A glutamate midway along a helix marks this site on a bacterial YbjN domain-containing protein, with small and nonpolar side chains around it and a loop nearby. Nobody has made or tested these binders, so every structure and outcome is a prediction.

Target: MRTKEDVEQYLIDLDTDYEVVDEGLYRLIDDVQDVEDIFVHVTGPLVIFSVRLMKVPTHNIEAFYRKLLELNATALVAGAYGIDGNDVMITDTLQLENLDYNEFLASIESLAMAINEHYPMLKKMTAQ

Starting minibinder: SVMERKIEDAIRRMRTLALIQLRKRGIDDEKGVDEVMERFKEMLREKGPYGVTEDEVRALVKSVMPKLPDAYVEVIVKISMFITDRHLK

The predicted pose of the binder on its target:
């Protein structure tokens, strides 16, 4: 059975800088990209991986939201797009109990794949 | 060589990620994934990371796992190409 302490060890094994933002909430520090940092949140039985991708646009919102739904249906290896207030989010949620390092890393990599593949196109939609 | 070790490491990572993501979709076919990854490893050795194409990987996956739904074939293709780009280029 895995605990918050196991996830902290995974963060150490990841060999990237991280910041403890709050109890069970960690920010992965990566200065290479324009996109916000990935967050890891250990809360009860869940480990939630998330990134704030961009602000929701003020126009063309119907086409933009439709695109997010289309991406959810066919274009994500893991996780889902969502809206949190004015922010577009990608979130992947795993059970803490069975979370090993390979699954921990797989979730982070899946978010990275989505950002790499989708961010430029979505950003262009917000500029229209 | 250094490149050969990088290819071995990348293939190991691709296999692990593919197995995890297929199992989430209800598919537990370790033999199929292993065969795909062994053949892709040989393709990388022969053509290099710049010589392999998405269409070749797609054809490879369909050849080894012909009953796999197209959407899941694309999962393996995305994983393979992303890891190749990130770790070998």
């Amino acid at each position: 059975m895995r605990t918050k302490e196991d996830v902290e060890q995974y963060l150490i094994d990841l060999d990237t800088d991280y910041e403890v933002v709050d109890e069970g909430l960690y920010r992965l520090i990566d200065d290479v990209q324009d996109v916000e940092d990935i967050f890891v949140h250990v809360t009860g039985p869940l480990v939630i991986f998330s990134v704030r991708l961009m602000k929701v646009p003020t126009h063309n919102i119907e086409a933009f939201y439709r695109k997010l739904l289309e991406l959810n249906a066919t274009a994500l290896v893991a996780g889902a797009y969502g809206i949190d207030g004015n922010d577009v989010m990608i979130t992947d949620t795993l059970q803490l109990e069975n979370l090993d390092y390979n699954e921990f890393l797989a979730s982070i990599e899946s978010l990275a794949m989505a950002i790499n593949e989708h961010y430029p196109m979505l950003k262009k939609m917000t500029a229209q | 060589s250094v490149m050969e070790r990088k290819i071995e490491d990348a293939i190991r990572r691709m296999r692990t990620l593919a197995l995890i993501q297929l199992r989430k979709r209800g598919i537990d076919d370790e033999k199929g994934v292993d065969e795909v990854m062994e053949r892709f490893k040989e393709m990388l050795r022969e053509k290099g990371p710049y010589g392999v194409t998405e269409d070749e990987v797609r054809a490879l996956v369909k050849s080894v796992m012909p009953k796999l739904p197209d959407a899941y074939v694309e999962v393996i293709v995305k994983i393979s190409m992303f890891i190749t780009d990130r770790h070998l280029k």

That glutamate is the target's Glu109, salt-bridged to the binder's Arg13. The binder, our first lead, meets the site with its first and fourth helices.

## Positions 13, 24 and 25

With R13H, K24W and R25M, is the binder predicted to become less sticky? Yes, less sticky. No reliable pose emerges. Histidine is shorter than the binder's Arg13 and mostly neutral, so it probably loses target Glu109. Methionine cannot replace the binder's Arg25 hydrogen bonds to the target's loop backbone.

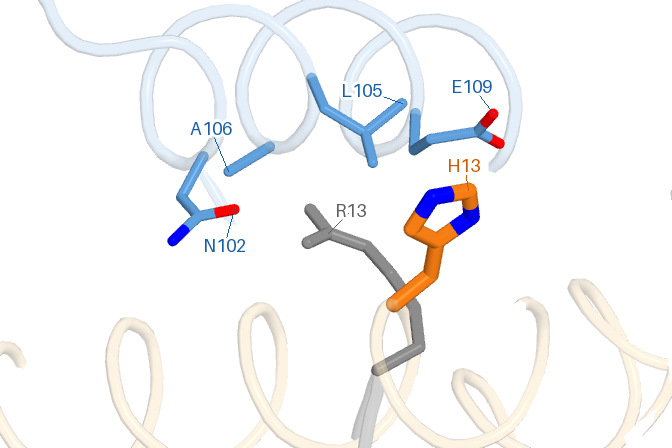
R13H near target Leu105 and Glu109, with the old side chain gray, the new one orange and target residues blue. The close-ups each come from a single predicted structure, whose polar contacts are dashed; some don't hold up in repeat predictions, and the text doesn't count them.

## Positions 78 and 79

How would you describe the predicted impact of K78Y and I79Q? Negative, most likely. The binder's placement becomes uncertain. Its fourth helix gives up the charge that pairs with target Glu117, and a polar amide replaces the isoleucine against target Val77 and Met113. Either could be costly.

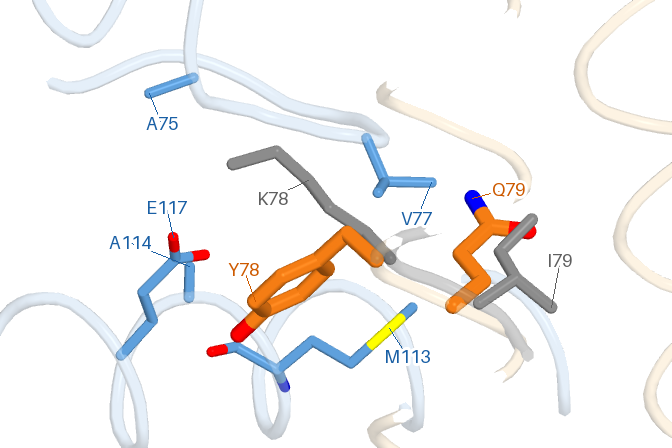
K78Y and I79Q overlaid on the earlier pose, near target Val77, Met113 and Glu117.

## Positions 24, 61 and 80

Is the K24R, V61I, S80M variant predicted to bind worse than the current lead? No, they're comparable, and the lead stays. The binder's Lys24 only grazes the target, whereas arginine forms a salt bridge with target Glu103. Lost contacts with the target's loop may offset this. The other edited residues make no lasting target contact.

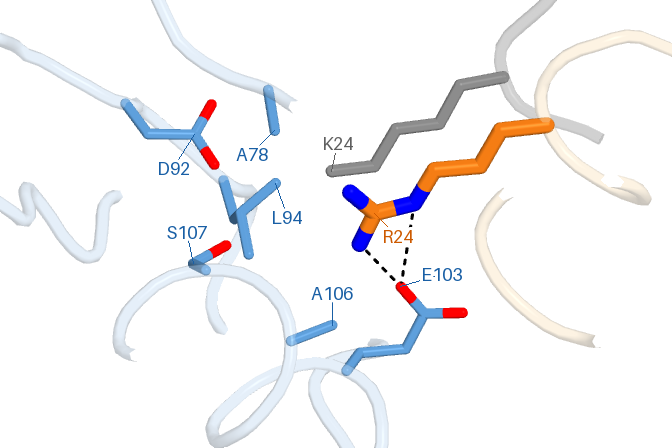
K24R near target Asp92, Leu94 and Glu103.

## Positions 17, 24 and 79

Do L17S, K24Y and I79L make the modelled binder less sticky? Yes, they do. It finds no dependable pose. Small, polar serine may leave a gap where the binder's Leu17 meets target Ala106, though the tyrosine or the reshaped side chain facing target Met113 could also contribute.

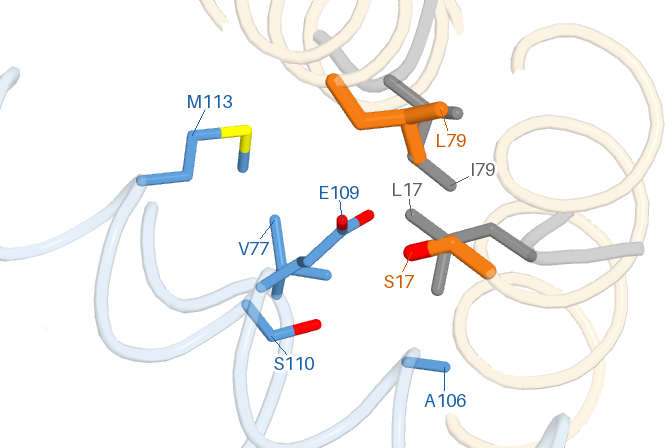
L17S and I79L near target Val77, Ala106 and Met113.

## Positions 17 and 25

What impact are L17A and R25Y expected to have? Probably negative. The complex cannot be modelled with confidence. Alanine offers target Ala106 less surface than leucine, and tyrosine is unlikely to reproduce arginine's hydrogen bonds to the backbone of target Leu76 and Val77.

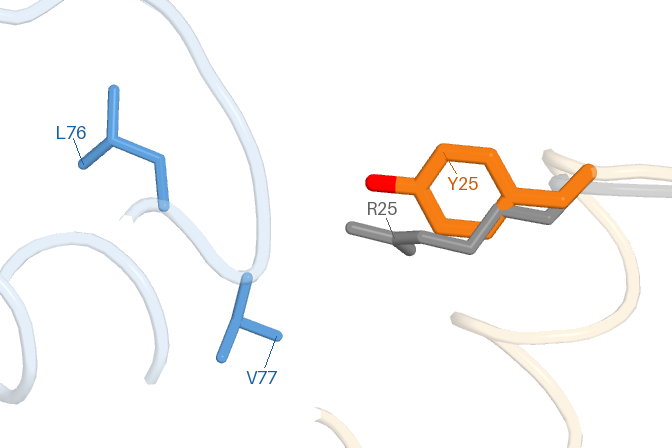
R25Y overlaid on the earlier pose, near target Leu76 and Val77.

## Positions 21 and 78

Is predicted binding worse with Q21E and K78R? No, it is about the same, so neither edit is kept. The pose shifts. The binder's Glu21 still touches target Val77 but lacks glutamine's hydrogen bond to target Ser110. Its Arg78 preserves the salt bridge to target Glu117 and rests on Met113 instead of Val77.

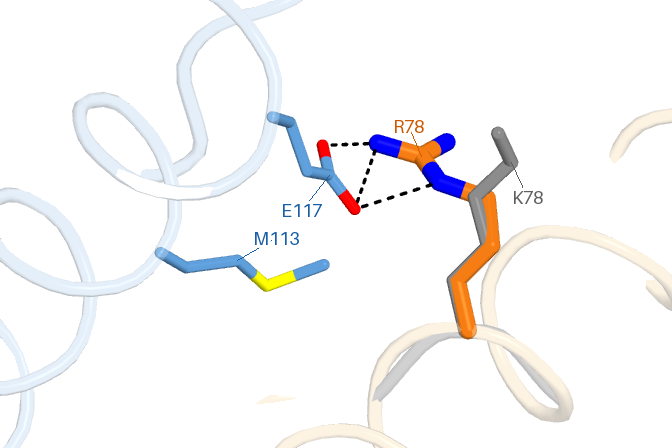
K78R near target Met113 and Glu117, with the old binder overlaid on the new pose.

## Positions 20 and 86

With I20Y and R86Y, should we expect a less sticky binder? Yes, less sticky. No convincing arrangement appears. The binder's Ile20 fits against target Asn102, Glu103 and Ala106, where a rigid ring may be awkward. Its Arg86 only brushes target Ala112, so contacts say little about that edit.

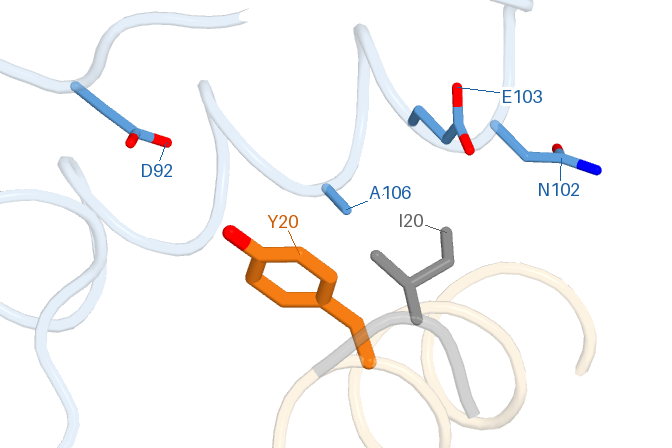
I20Y near target Asn102, Glu103 and Ala106.

## Positions 20, 24 and 79

How would you describe the computed impact of I20R, K24Q and I79V? Positive, most likely, and this variant becomes the current lead. In a shifted pose, the binder's Arg20 forms a salt bridge with target Asp92 and hydrogen bonds to Ser107 and the Ala106 backbone. A long, charged side chain seems to reach polar partners that isoleucine cannot use.

The binder's Gln24 bonds to the backbone of target Val77, while its Arg25 releases that loop. Its Val79 keeps only the contact with target Met113. The gain belongs to the edits as a set.

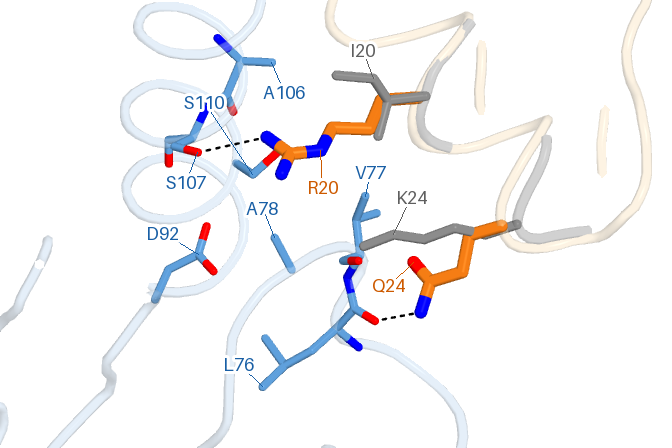
I20R and K24Q near target Val77, Asp92 and Ser107, with the old binder overlaid on the new pose.

## Positions 13, 17 and 82

Is the R13Q, L17F, F82M variant expected to bind worse than the current lead? Yes, far worse. Its pose is unresolved. Glutamine removes the charge facing target Glu109, phenylalanine may crowd Glu109 and Ser110, and methionine replaces the ring lying on target Ala112, Met113 and Asn116. The blame cannot be divided.

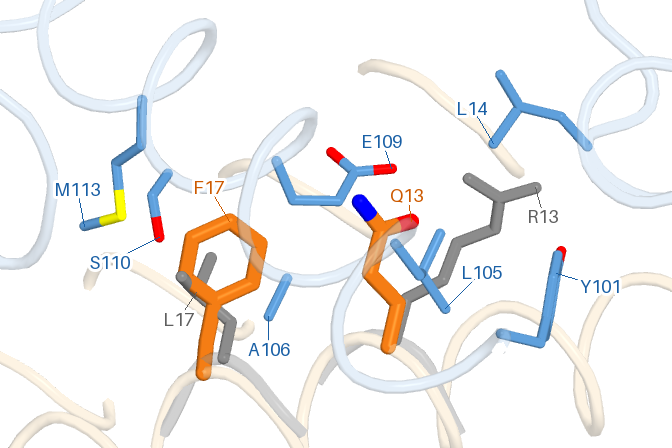
L17F and R13Q overlaid on the earlier pose, near target Leu105, Glu109 and Ser110.

## Position 82

Does F82L alone make the binder less sticky in the prediction? Yes, much less. This edit is enough to leave the binder without a credible pose. Leucine is still nonpolar, so the target's Ala112, Met113 and Asn116 patch apparently needs the breadth or flat shape of the ring.

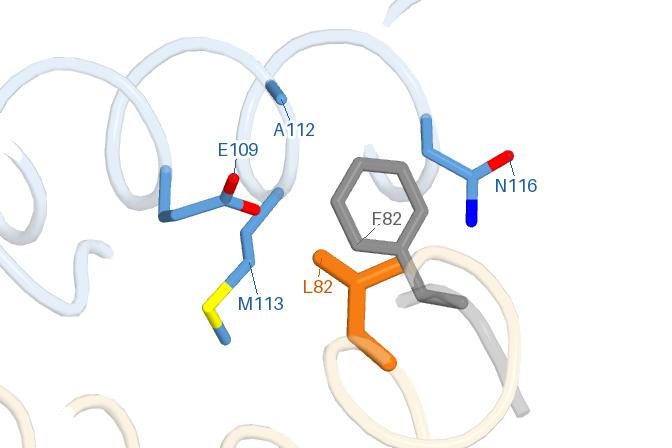
F82L near target Ala112, Met113 and Asn116.

## Positions 20, 79 and 87

What is the predicted impact of R20I, V79I and H87Q? Strongly negative, most likely. No firm pose is found. Isoleucine cannot make the binder's Arg20 links to target Asp92 and Ser107, and the binder's His87, which hydrogen-bonds to target Glu109, changes too. Both isoleucines are present in the starting design, so their effect may depend on the other residues.

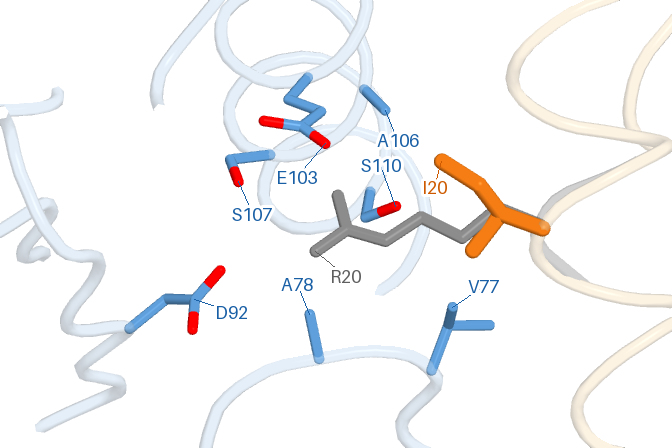
R20I overlaid on the earlier pose, near target Asp92, Ala106 and Ser107.

## Position 79

Is V79I by itself modelled to bind worse than the current lead? Yes, worse. Isoleucine still touches target Met113, but the binder's first helix loses packing against target Ala106, Glu109 and Val77. In this pose, the extra carbon may hold the binder slightly away from the surface.

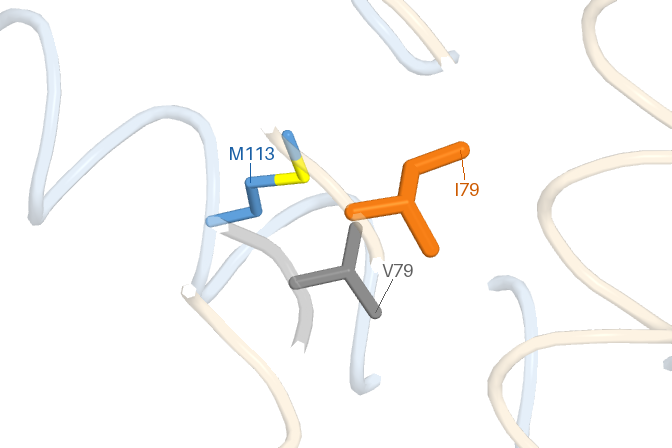
V79I beside target Met113.

## Positions 13 and 17

With R13Y and L17M, does the predicted stickiness fall? Yes, it falls. The binder's Tyr13 lies against target Tyr101 and Leu105, and its Met17 touches target Val77, Ala106 and Glu109. This new packing plausibly fails to repay the lost salt bridge to Glu109.

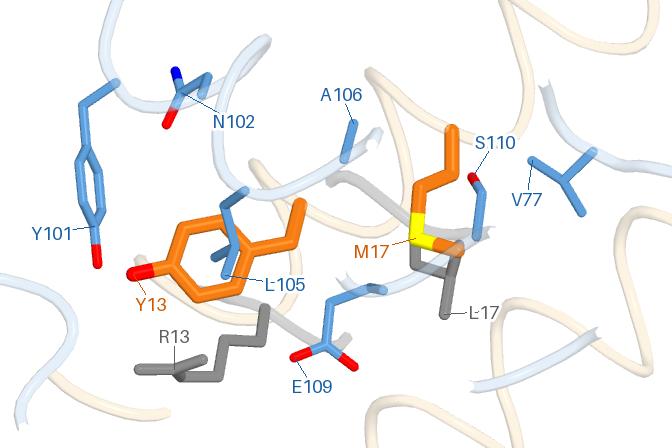
L17M and R13Y near target Tyr101, Leu105, Ala106 and Glu109.

## Positions 13 and 17 again

How would you describe the expected impact of R13D and L17R? Very negative, most likely. The binder has no trustworthy placement. Aspartate probably repels target Glu109, and arginine puts a charge where leucine packs against target Glu109 and Ser110. Moving the positive charge one helical turn along evidently does not compensate.

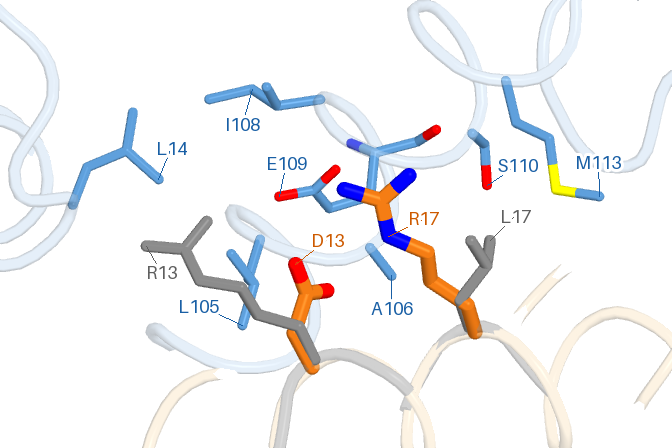
L17R and R13D overlaid on the earlier pose, near target Leu105, Glu109 and Ser110.

## Positions 21 and 24

Is the Q21F, Q24K variant predicted to bind worse than the current lead? No, it's far better, and it takes over. The binder's Gln21 touches only target Val77, whereas phenylalanine spreads across Thr74, Ala75, Leu76 and Val77. A broad ring plausibly suits this largely nonpolar stretch.

The binder's restored Lys24 bonds to the backbone of target Gly79 instead of Val77. Its Arg13 adds hydrogen bonds to target Asn102, while its Lys78 loses the salt bridge to target Glu117. Neither edit is tried alone, so they share the credit.

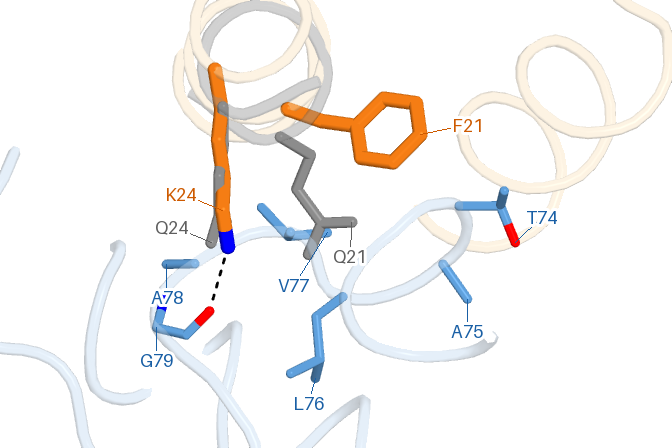
Q21F and Q24K along target Thr74 to Gly79, with the old binder overlaid on the new pose.

## Position 87

With H87Y, is the binder expected to become less sticky? No, it becomes stickier, and the edit is kept. Like histidine, tyrosine hydrogen-bonds to target Glu109, but it also packs against that residue. The larger ring probably covers the glutamate's carbon chain while preserving the polar link.

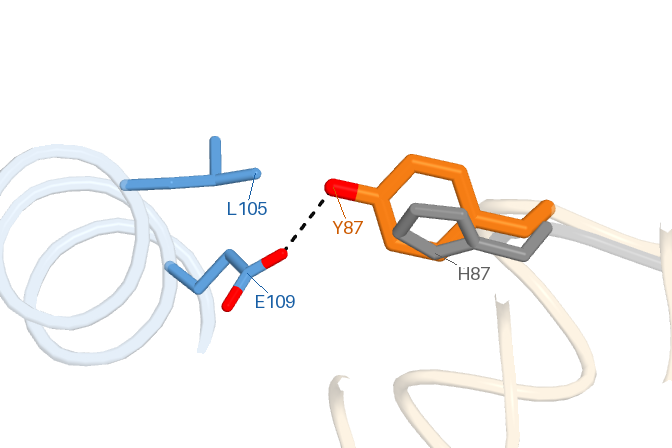
H87Y near target Leu105 and Glu109.

## What this target wants

The best design carries I20R, Q21F, I79V and H87Y. It is predicted to bind far better than the start, with a confidently modelled interface.

Final design: SVMERKIEDAIRRMRTLALRFLRKRGIDDEKGVDEVMERFKEMLREKGPYGVTEDEVRALVKSVMPKLPDAYVEVIVKVSMFITDRYLK

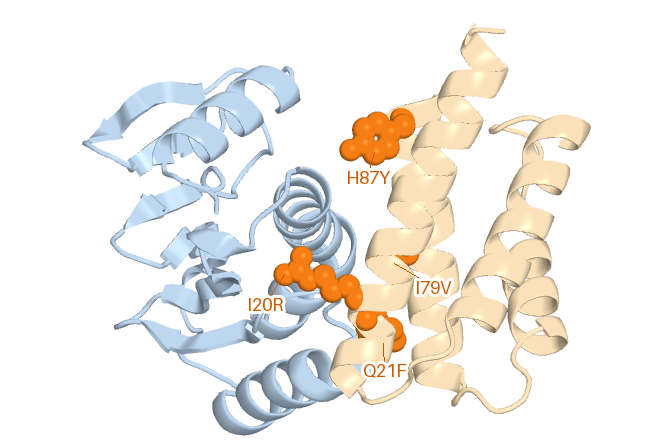
The final complex, with the target pale blue, the binder pale orange and side chains that differ from the start as orange spheres.

On the binder's first helix, the predictions favor Arg13 against target Glu109, a medium nonpolar Leu17 over target Ala106, and Arg20 reaching target Asp92, Glu103 and Ser107. They also favor the binder's Phe21 on the target's Thr74 to Val77 stretch, with its Lys24 and Arg25 donating hydrogen bonds to nearby target backbone. These preferences come from combined edits, so each is less certain individually.

Single edits give firmer evidence on the fourth helix. The predictions favor a compact Val79 beside target Met113, an aromatic Phe82 across target Ala112, Met113 and Asn116, and Tyr87 against target Glu109. They argue against enlarging the binder's Val79 or trading its Phe82 ring for leucine and, more tentatively, against removing its charge at position 13 or placing small or polar side chains at position 17.